# Tuning an antibody Fv against YqfC, one substitution at a time

The target was the sporulation protein YqfC from Oscillospiraceae, or possibly one domain of it, and the binder was an antibody Fv.

Target sequence: MNRRRPAGKKAEKKPFRLLVDTQKLAQSAHLTDSRIEILGNTEAVVEGCKGVLEYDENVIVLNLGKMSVKFEGEDLSLKCMNDSDAVVEGVFVSIEYLR

Starting design: VH: EVKLEESGGGLVQPGGSMKLSCAASGFDFGVLPFDWVRQSPEKGLEWVAEIRSKSSSYAIHYAESVKGRFTVSRDDSKSSVYLQMNSLRAEDTGIYYCSGLDLPYWGQGTLVTVSA VL: QVVLTQSPGIMSASPGEKVTITCSASSSVGYMYWFQQKPGTSPKLWIYSTSNLMSGVPARFRGSGSGTSYSLTISRMEAEDAATYYCQQKYDNYYTFGGGTKLEIK

Co-folded model of the target and the binder:
Amino acid sequence: MNRRRPAGKKAEKKPFRLLVDTQKLAQSAHLTDSRIEILGNTEAVVEGCKGVLEYDENVIVLNLGKMSVKFEGEDLSLKCMNDSDAVVEGVFVSIEYLR
Amino acid sequence: EVKLEESGGGLVQPGGSMKLSCAASGFDFGVLPFDWVRQSPEKGLEWVAEIRSKSSSYAIHYAESVKGRFTVSRDDSKSSVYLQMNSLRAEDTGIYYCSGLDLPYWGQGTLVTVSA
Amino acid sequence: QVVLTQSPGIMSASPGEKVTITCSASSSVGYMYWFQQKPGTSPKLWIYSTSNLMSGVPARFRGSGSGTSYSLTISRMEAEDAATYYCQQKYDNYYTFGGGTKLEIK
Repeated sequence: MNRRRPAGKKAEKKPFRLLVDTQKLAQSAHLTDSRIEILGNTEAVVEGCKGVLEYDENVIVLNLGKMSVKFEGEDLSLKCMNDSDAVVEGVFVSIEYLR
Repeated sequence: EVKLEESGGGLVQPGGSMKLSCAASGFDFGVLPFDWVRQSPEKGLEWVAEIRSKSSSYAIHYAESVKGRFTVSRDDSKSSVYLQMNSLRAEDTGIYYCSGLDLPYWGQGTLVTVSA
Repeated sequence: QVVLTQSPGIMSASPGEKVTITCSASSSVGYMYWFQQKPGTSPKLWIYSTSNLMSGVPARFRGSGSGTSYSLTISRMEAEDAATYYCQQKYDNYYTFGGGTKLEIK
């Protein structure tokens, strides 16, 4: 019974997202099938998600096909999942690609 | 994608028992958490219970209004979630939804009517 | 436990009218979530993390707020927006919902 919600934080506004998207797209062209947009330390939009490999409030691992991505933190959850996109919410401590 | 289908609702007298089932399909059922949420005209939406995955040690939480009377469980081999409801009361009447991934995915619901 | 109070309980709006639905929390929360429900269907997550629209939600919807005060705004009411809207939050292993706001088209 020790699950807790994140401490009142909101993701930072779109200026971070727009700046990161422009530069990240140019710098991350080697990621052909997936894209991750990180908004502060509380939200990530994952494009190219093919499934969920691990899910709890401290760890979410998503299948991207050639690799996976691991989110570690607190109060983690998925707020959207379709055949290509996922939205991870919570308080992130680390985000790691796994091969 | 996660698909959820509830069943097992119907008419029951006060003090009676009923077991609801939720069949889930989609990707790895065993890694996902599930919730029961009910809806009535007088109370609107009311969360009932949560059961988490094996990696969360199958943690279970209940709303205070149902604690001691309801039992949530899951069977990962059958991709199913269950809600055993005992000592039913008129105020337990409502549509019962199974929800996944901490509430973004909902089934269509099953009606439970508790009436003398 | 955090109690969510929605206002108004019922309202009507003409096409093109601005709509604001409020949700007050009994203590400070970090995020607010909004669900839309039409008769005969299950609730749909509509706005997550206070201000982010779910995929497919029209841009006329906006979520805002912080602390104890949150709102859902429709810049220009459309007939398809008639529905019941619920705010929702999670605190210490418990989900709570507001009482709902039934939005009708005039």

All structures and binding effects here were computed, so experiments might tell a different story. Numbering runs sequentially along each chain, rather than following an antibody scheme. Binder residues are marked VH or VL, and the rest belong to the target.

The starting Fv covered two neighboring patches. On one, VH Val31, Leu32, Pro33 and Leu101 lay across Val52, Leu53, Tyr55 and Leu78, while VH Asp102 hydrogen-bonded to Tyr55 and VH Arg52 paired with Glu57. On the other, VH Pro104 and VL Tyr33, Leu45 and Tyr48 surrounded Lys79, with hydrogen bonds from VL to Glu43 and Glu89 nearby. Each trial was compared with the baseline, the best design up to that point.

## 1. VL S49G

Here VL S49G lowered predicted binding. The CDR-L2 serine had hydrogen-bonded to Glu89, and glycine has no hydroxyl to offer a carboxylate. That loss may have mattered, though the variant could not be placed confidently on the target.

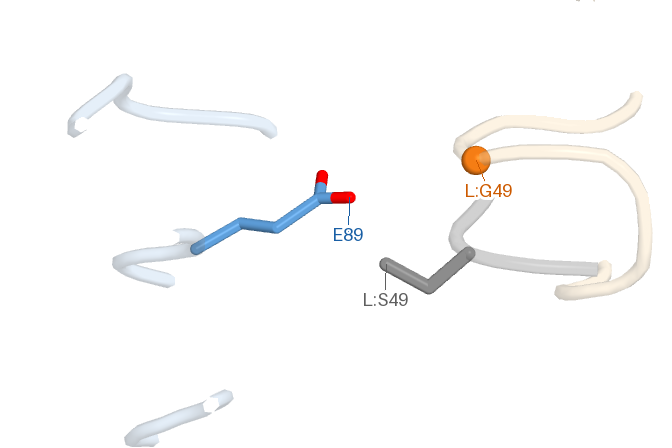
VL S49G beside Glu89, with the old side chain in gray, the new one in orange and target residues in blue. Only one of the repeated predictions is pictured each time, with dashes for its possible hydrogen bonds; the discussion ignores those that don't recur across predictions.

## 2. VH P33M

On this prediction, VH P33M would make binding weaker. The compact CDR-H1 proline had rested against Tyr55. A long, flexible methionine may have fitted that ring less neatly or loosened the loop, but no reliable pose emerged to check.

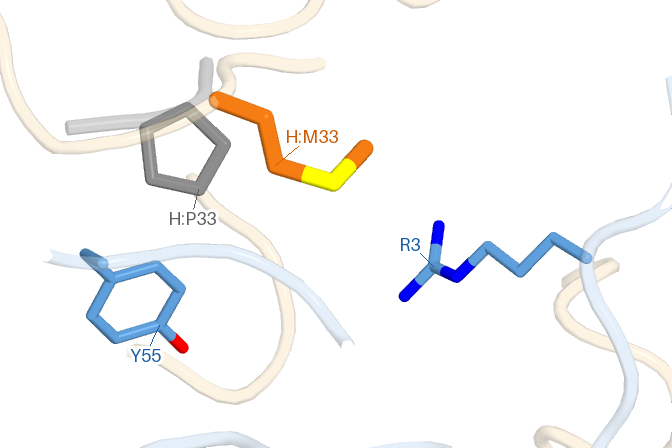
VH P33M laid onto the earlier design's pose, with Arg3 and Tyr55.

## 3. VL N93E

Against the target, the VL N93E variant was predicted to perform worse than the baseline. This CDR-L3 asparagine had no lasting target contact, and the glutamate variant's placement was uncertain, so the contacts left the drop unexplained.

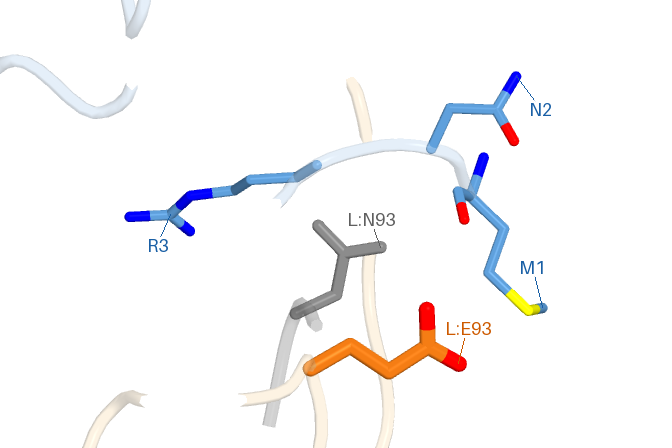
VL N93E laid onto the earlier design's pose, with Met1, Asn2 and Arg3.

## 4. VL N93V

With VL N93V, the binder was expected to hold the target less firmly. Again there was no dependable pose. Since charged and hydrophobic replacements both fell short, asparagine may have helped shape the loop itself.

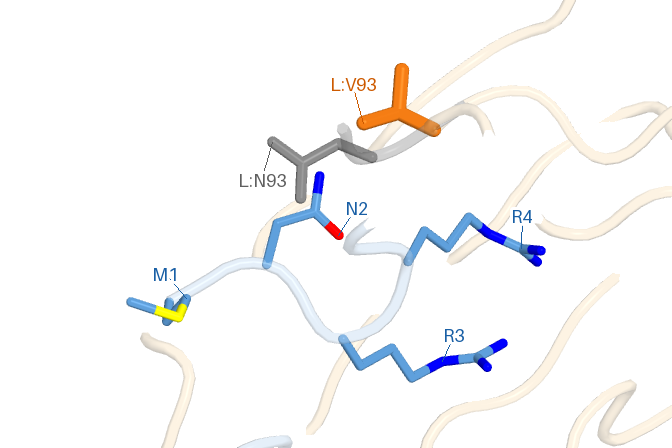
VL N93V with Met1, Asn2, Arg3 and Arg4.

## 5. VH R52E

Here VH R52E reduced computed binding. The CDR-H2 arginine had formed a salt bridge with Glu57, so reversing its charge plausibly turned attraction into repulsion. The variant's position on the target remained unresolved.

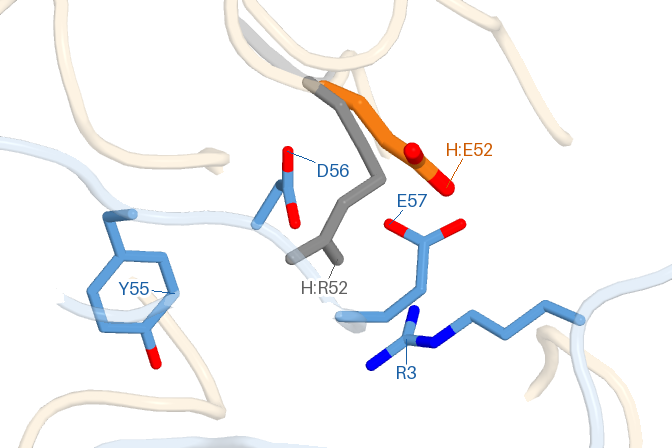
VH R52E laid onto the earlier design's pose, with Tyr55, Asp56 and Glu57 among the target residues.

## 6. VH D102Y

The prediction for VH D102Y was weaker binding. In CDR-H3, the aspartate had hydrogen-bonded to Tyr55 and leaned on Ser77. Swapping a small charged acceptor for a large ring probably disturbed that arrangement, although the variant gave no trustworthy pose.

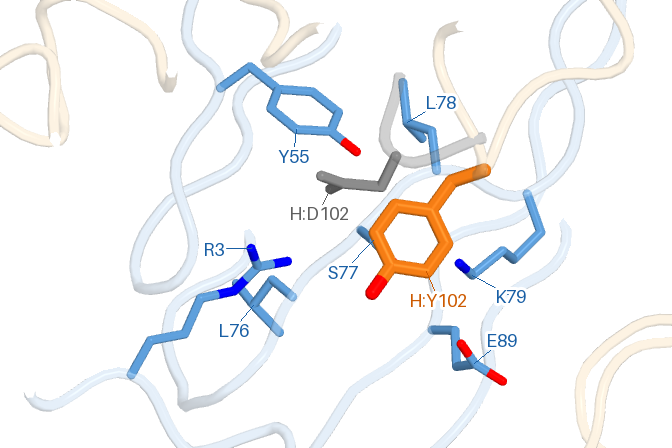
VH D102Y laid onto the earlier design's pose, with target residues including Tyr55 and Ser77.

## 7. VH L101Y

The VH L101Y variant did worse than the baseline in the prediction. This CDR-H3 leucine had nestled against Tyr55 and Leu78. Tyrosine is larger, flatter and more polar, and may not have fitted there, but its placement was too uncertain to tell.

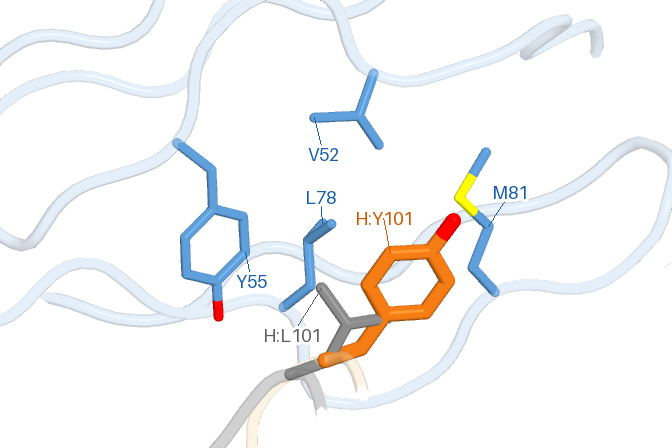
VH L101Y with Val52, Tyr55, Leu78 and Met81.

## 8. VH P104Q

With VH P104Q, the modelled binder held the target more firmly, and it became the baseline. The CDR-H3 proline had simply rested on Lys79. Glutamine kept that contact and added hydrogen bonds to the backbone of Leu78 and Cys80. Its amide can both donate and accept, which suits the exposed backbone of a strand.

The pose also shifted. VL Tyr48 gained packing against Met81 and Glu89, and VL Ser55 bonded to the Met81 backbone, which VH Tyr105 released. The VH Arg52 salt bridge and the VH Asp102 contact with Ser77 disappeared, so the gain probably reflected the whole rearrangement.

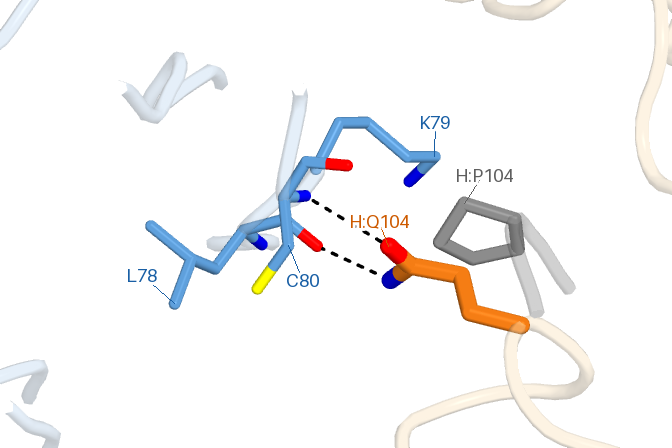
VH P104Q with Leu78, Lys79 and Cys80.

## 9. VH V31I

Here VH V31I weakened predicted binding. Like valine, the CDR-H1 isoleucine sat against Val52 and Leu53, but the pose moved. The extra carbon may have nudged the binder out of position without finding a new partner.

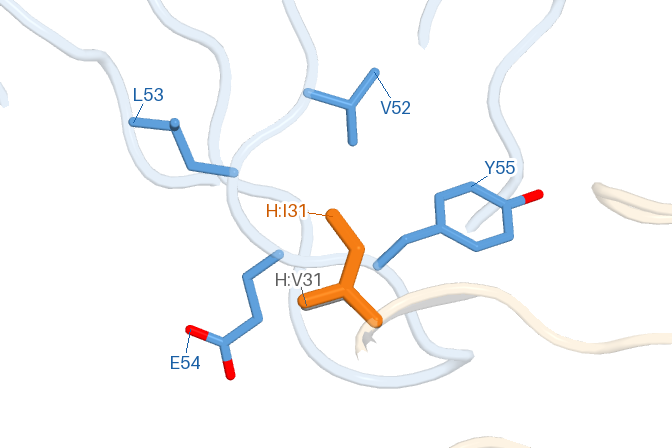
VH V31I with Val52 through Tyr55, the old binder laid onto the new pose.

## 10. VL S55D

On this prediction, VL S55D would leave binding about the same. The CDR-L2 aspartate still touched Met81 but traded serine's bond to that residue's backbone for one to Asn82. The exchange appeared even, and serine stayed.

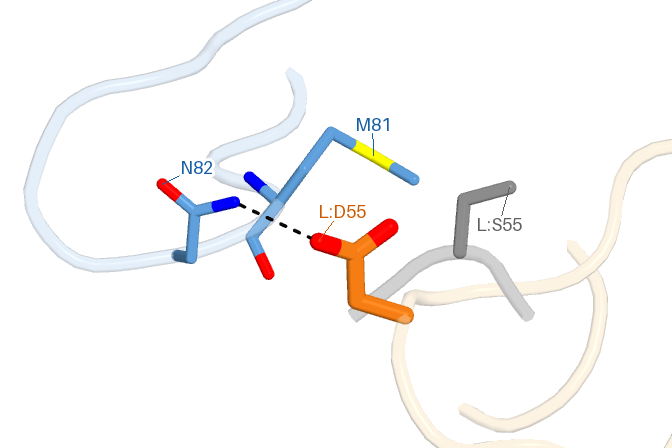
VL S55D with Met81 and Asn82.

## 11. VH S56T

Against the target, the VH S56T variant was computed to perform on par with the baseline. The CDR-H2 serine had only brushed Tyr55, Asp56 and Glu57, and threonine made no consistent contact. Little was apparently at stake, and serine was kept.

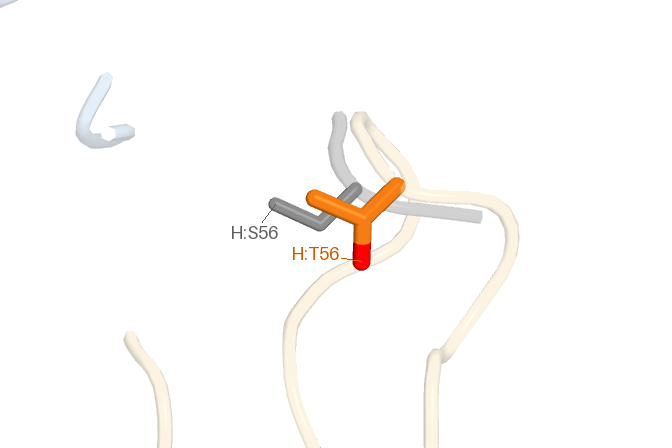
VH S56T, the old binder laid onto the new pose, with no target residue close enough to draw.

## 12. VL Y33Q

With VL Y33Q, the binder was predicted to grip the target more firmly, and the substitution was carried forward. By this stage the CDR-L1 tyrosine no longer bonded to Glu89 and merely grazed Lys79, as did glutamine. The contacts did not explain the gain, though shedding an underused ring may have eased crowding.

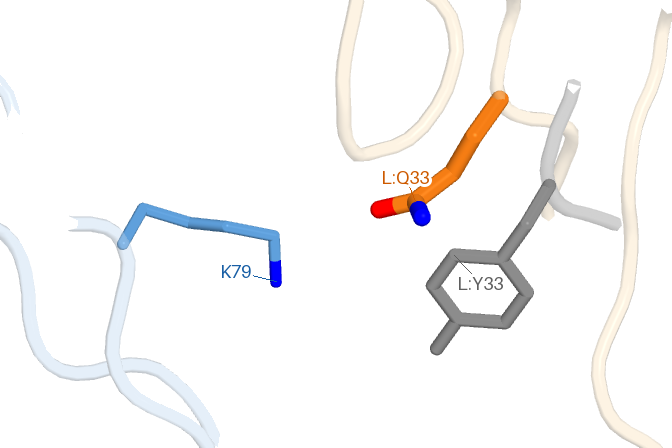
VL Y33Q beside Lys79.

## 13. VL S49D

Here VL S49D lowered modelled binding. Aspartate formed salt bridges with Lys10 and Lys13, but it gave up serine's hydrogen bond to Glu89 and pressed a negative charge against that carboxylate. Together with the glycine result, this suggested that the hydroxyl was worth more than the new ion pairs.

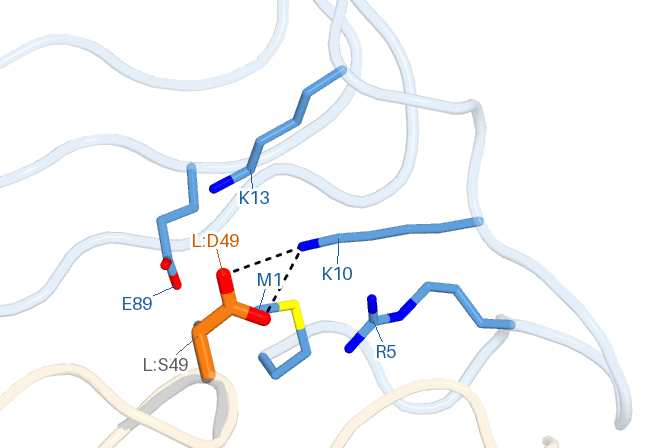
VL S49D with target residues including Lys10, Lys13 and Glu89, the old binder laid onto the new pose.

## 14. VH Q104D

By prediction, VH Q104D would make binding weaker. Aspartate kept a bond to the Cys80 backbone but lost both the Leu78 bond and the packing on Lys79. It is shorter than glutamine and cannot donate to a carbonyl, which likely outweighed any attraction to the lysine.

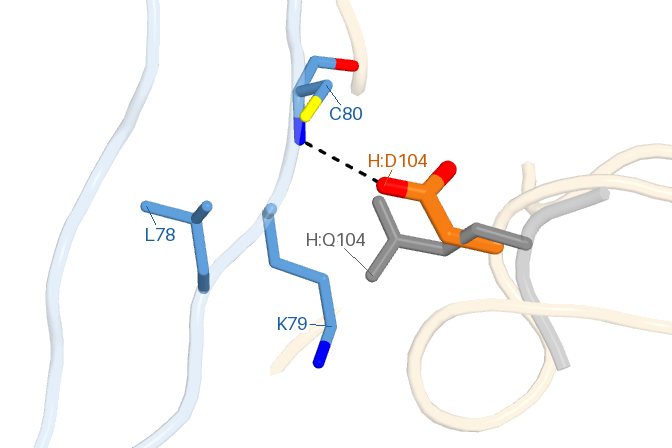
VH Q104D with Leu78, Lys79 and Cys80.

## 15. VH L101W

The VH L101W variant was predicted to perform far worse than the baseline. Leucine now touched only Tyr55, whereas tryptophan also reached Val52, Leu78 and Cys80 and bonded to the Leu78 backbone. Yet the pose shifted. As with tyrosine, the ring was probably too bulky, and its added contacts may have come at the expense of the overall fit.

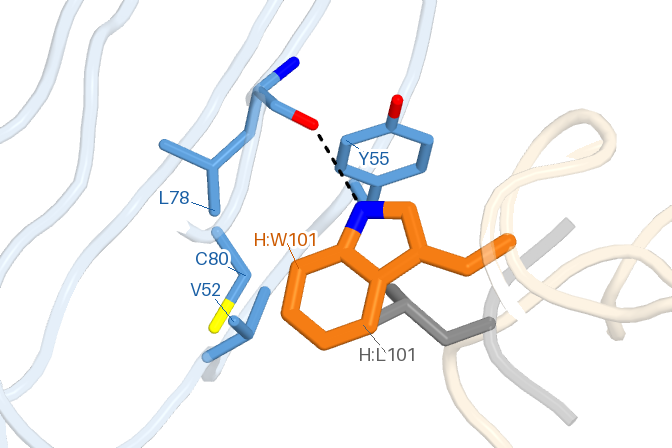
VH L101W with Val52, Tyr55, Leu78 and Cys80.

## 16. VL N52G

With VL N52G, the computed hold on the target was firmer, and this became the baseline. The CDR-L2 asparagine, originally bonded to Glu43, now only skimmed Glu89, and glycine made no persistent contact. No new interaction accounted for the gain, but the loop may have settled more easily.

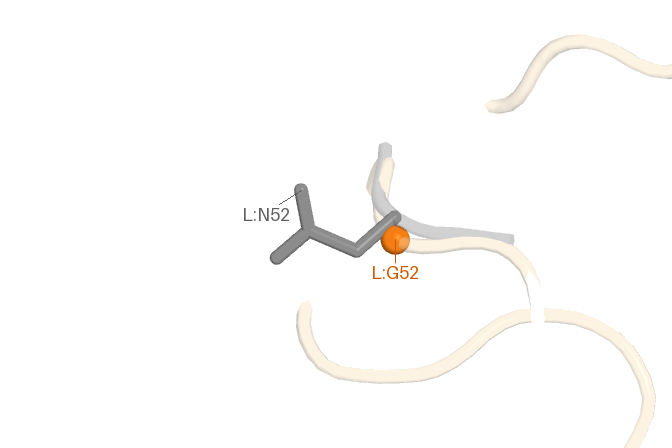
VL N52G, the old binder laid onto the new pose, with no target residue near enough to draw.

## 17. VH S53G

Here VH S53G raised predicted binding and was kept. The CDR-H2 serine had scarcely reached Tyr55, and glycine had no regular contact of its own. Elsewhere, however, VH Val31 gained packing on Tyr55 and VH Ser56 formed a hydrogen bond to Asp56. Removing the side chain may have let these neighbors move in.

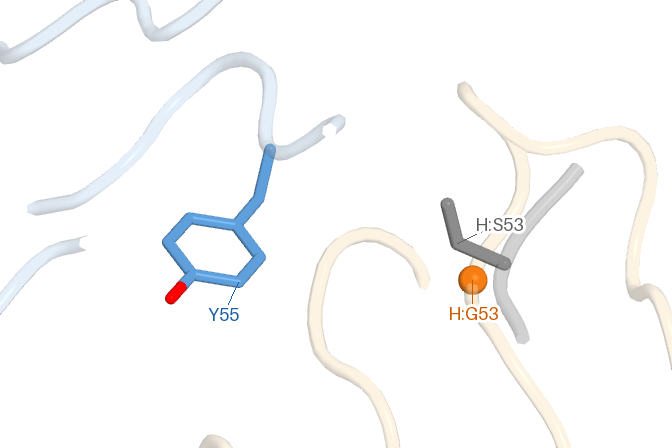
VH S53G beside Tyr55.

## What the predictions favored

The best design combined VH S53G and P104Q with VL Y33Q and N52G. It was predicted to bind far better than the start, with a confidently modelled interface.

Final design: VH: EVKLEESGGGLVQPGGSMKLSCAASGFDFGVLPFDWVRQSPEKGLEWVAEIRGKSSSYAIHYAESVKGRFTVSRDDSKSSVYLQMNSLRAEDTGIYYCSGLDLQYWGQGTLVTVSA VL: QVVLTQSPGIMSASPGEKVTITCSASSSVGYMQWFQQKPGTSPKLWIYSTSGLMSGVPARFRGSGSGTSYSLTISRMEAEDAATYYCQQKYDNYYTFGGGTKLEIK

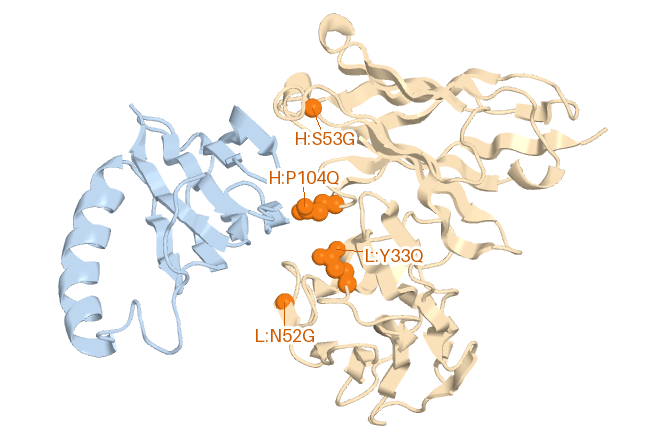
The whole final complex, with the target in pale blue, the binder in pale orange and side chains that differ from the start as orange spheres.

On the strand from Val52 to Asp56, the predictions favored modest hydrophobic side chains. VH Val31, Leu32, Pro33 and Leu101 gathered around Tyr55, with VH Asp102 supplying a hydrogen bond to it. VH Asp28, Ser55 and Ser56 added polar contacts along the strand.

From Leu78 to Met81, they favored neutral side chains able to bond to backbone, above all glutamine at VH 104, alongside serine at VL 55, where aspartate did about as well. VL Leu45, Tyr48 and Met54 provided packing against Lys79 or Met81, and Glu89 was best met by the hydroxyl of VL Ser49. At the margins, smaller residues were preferred at VL 33, VL 52 and VH 53.

The changes to avoid, on these predictions, were extra bulk at VH 31, 33, 101 or 102, acidic residues at VL 49, VH 52 or VH 104, and replacing VL Asn93 with glutamate or valine.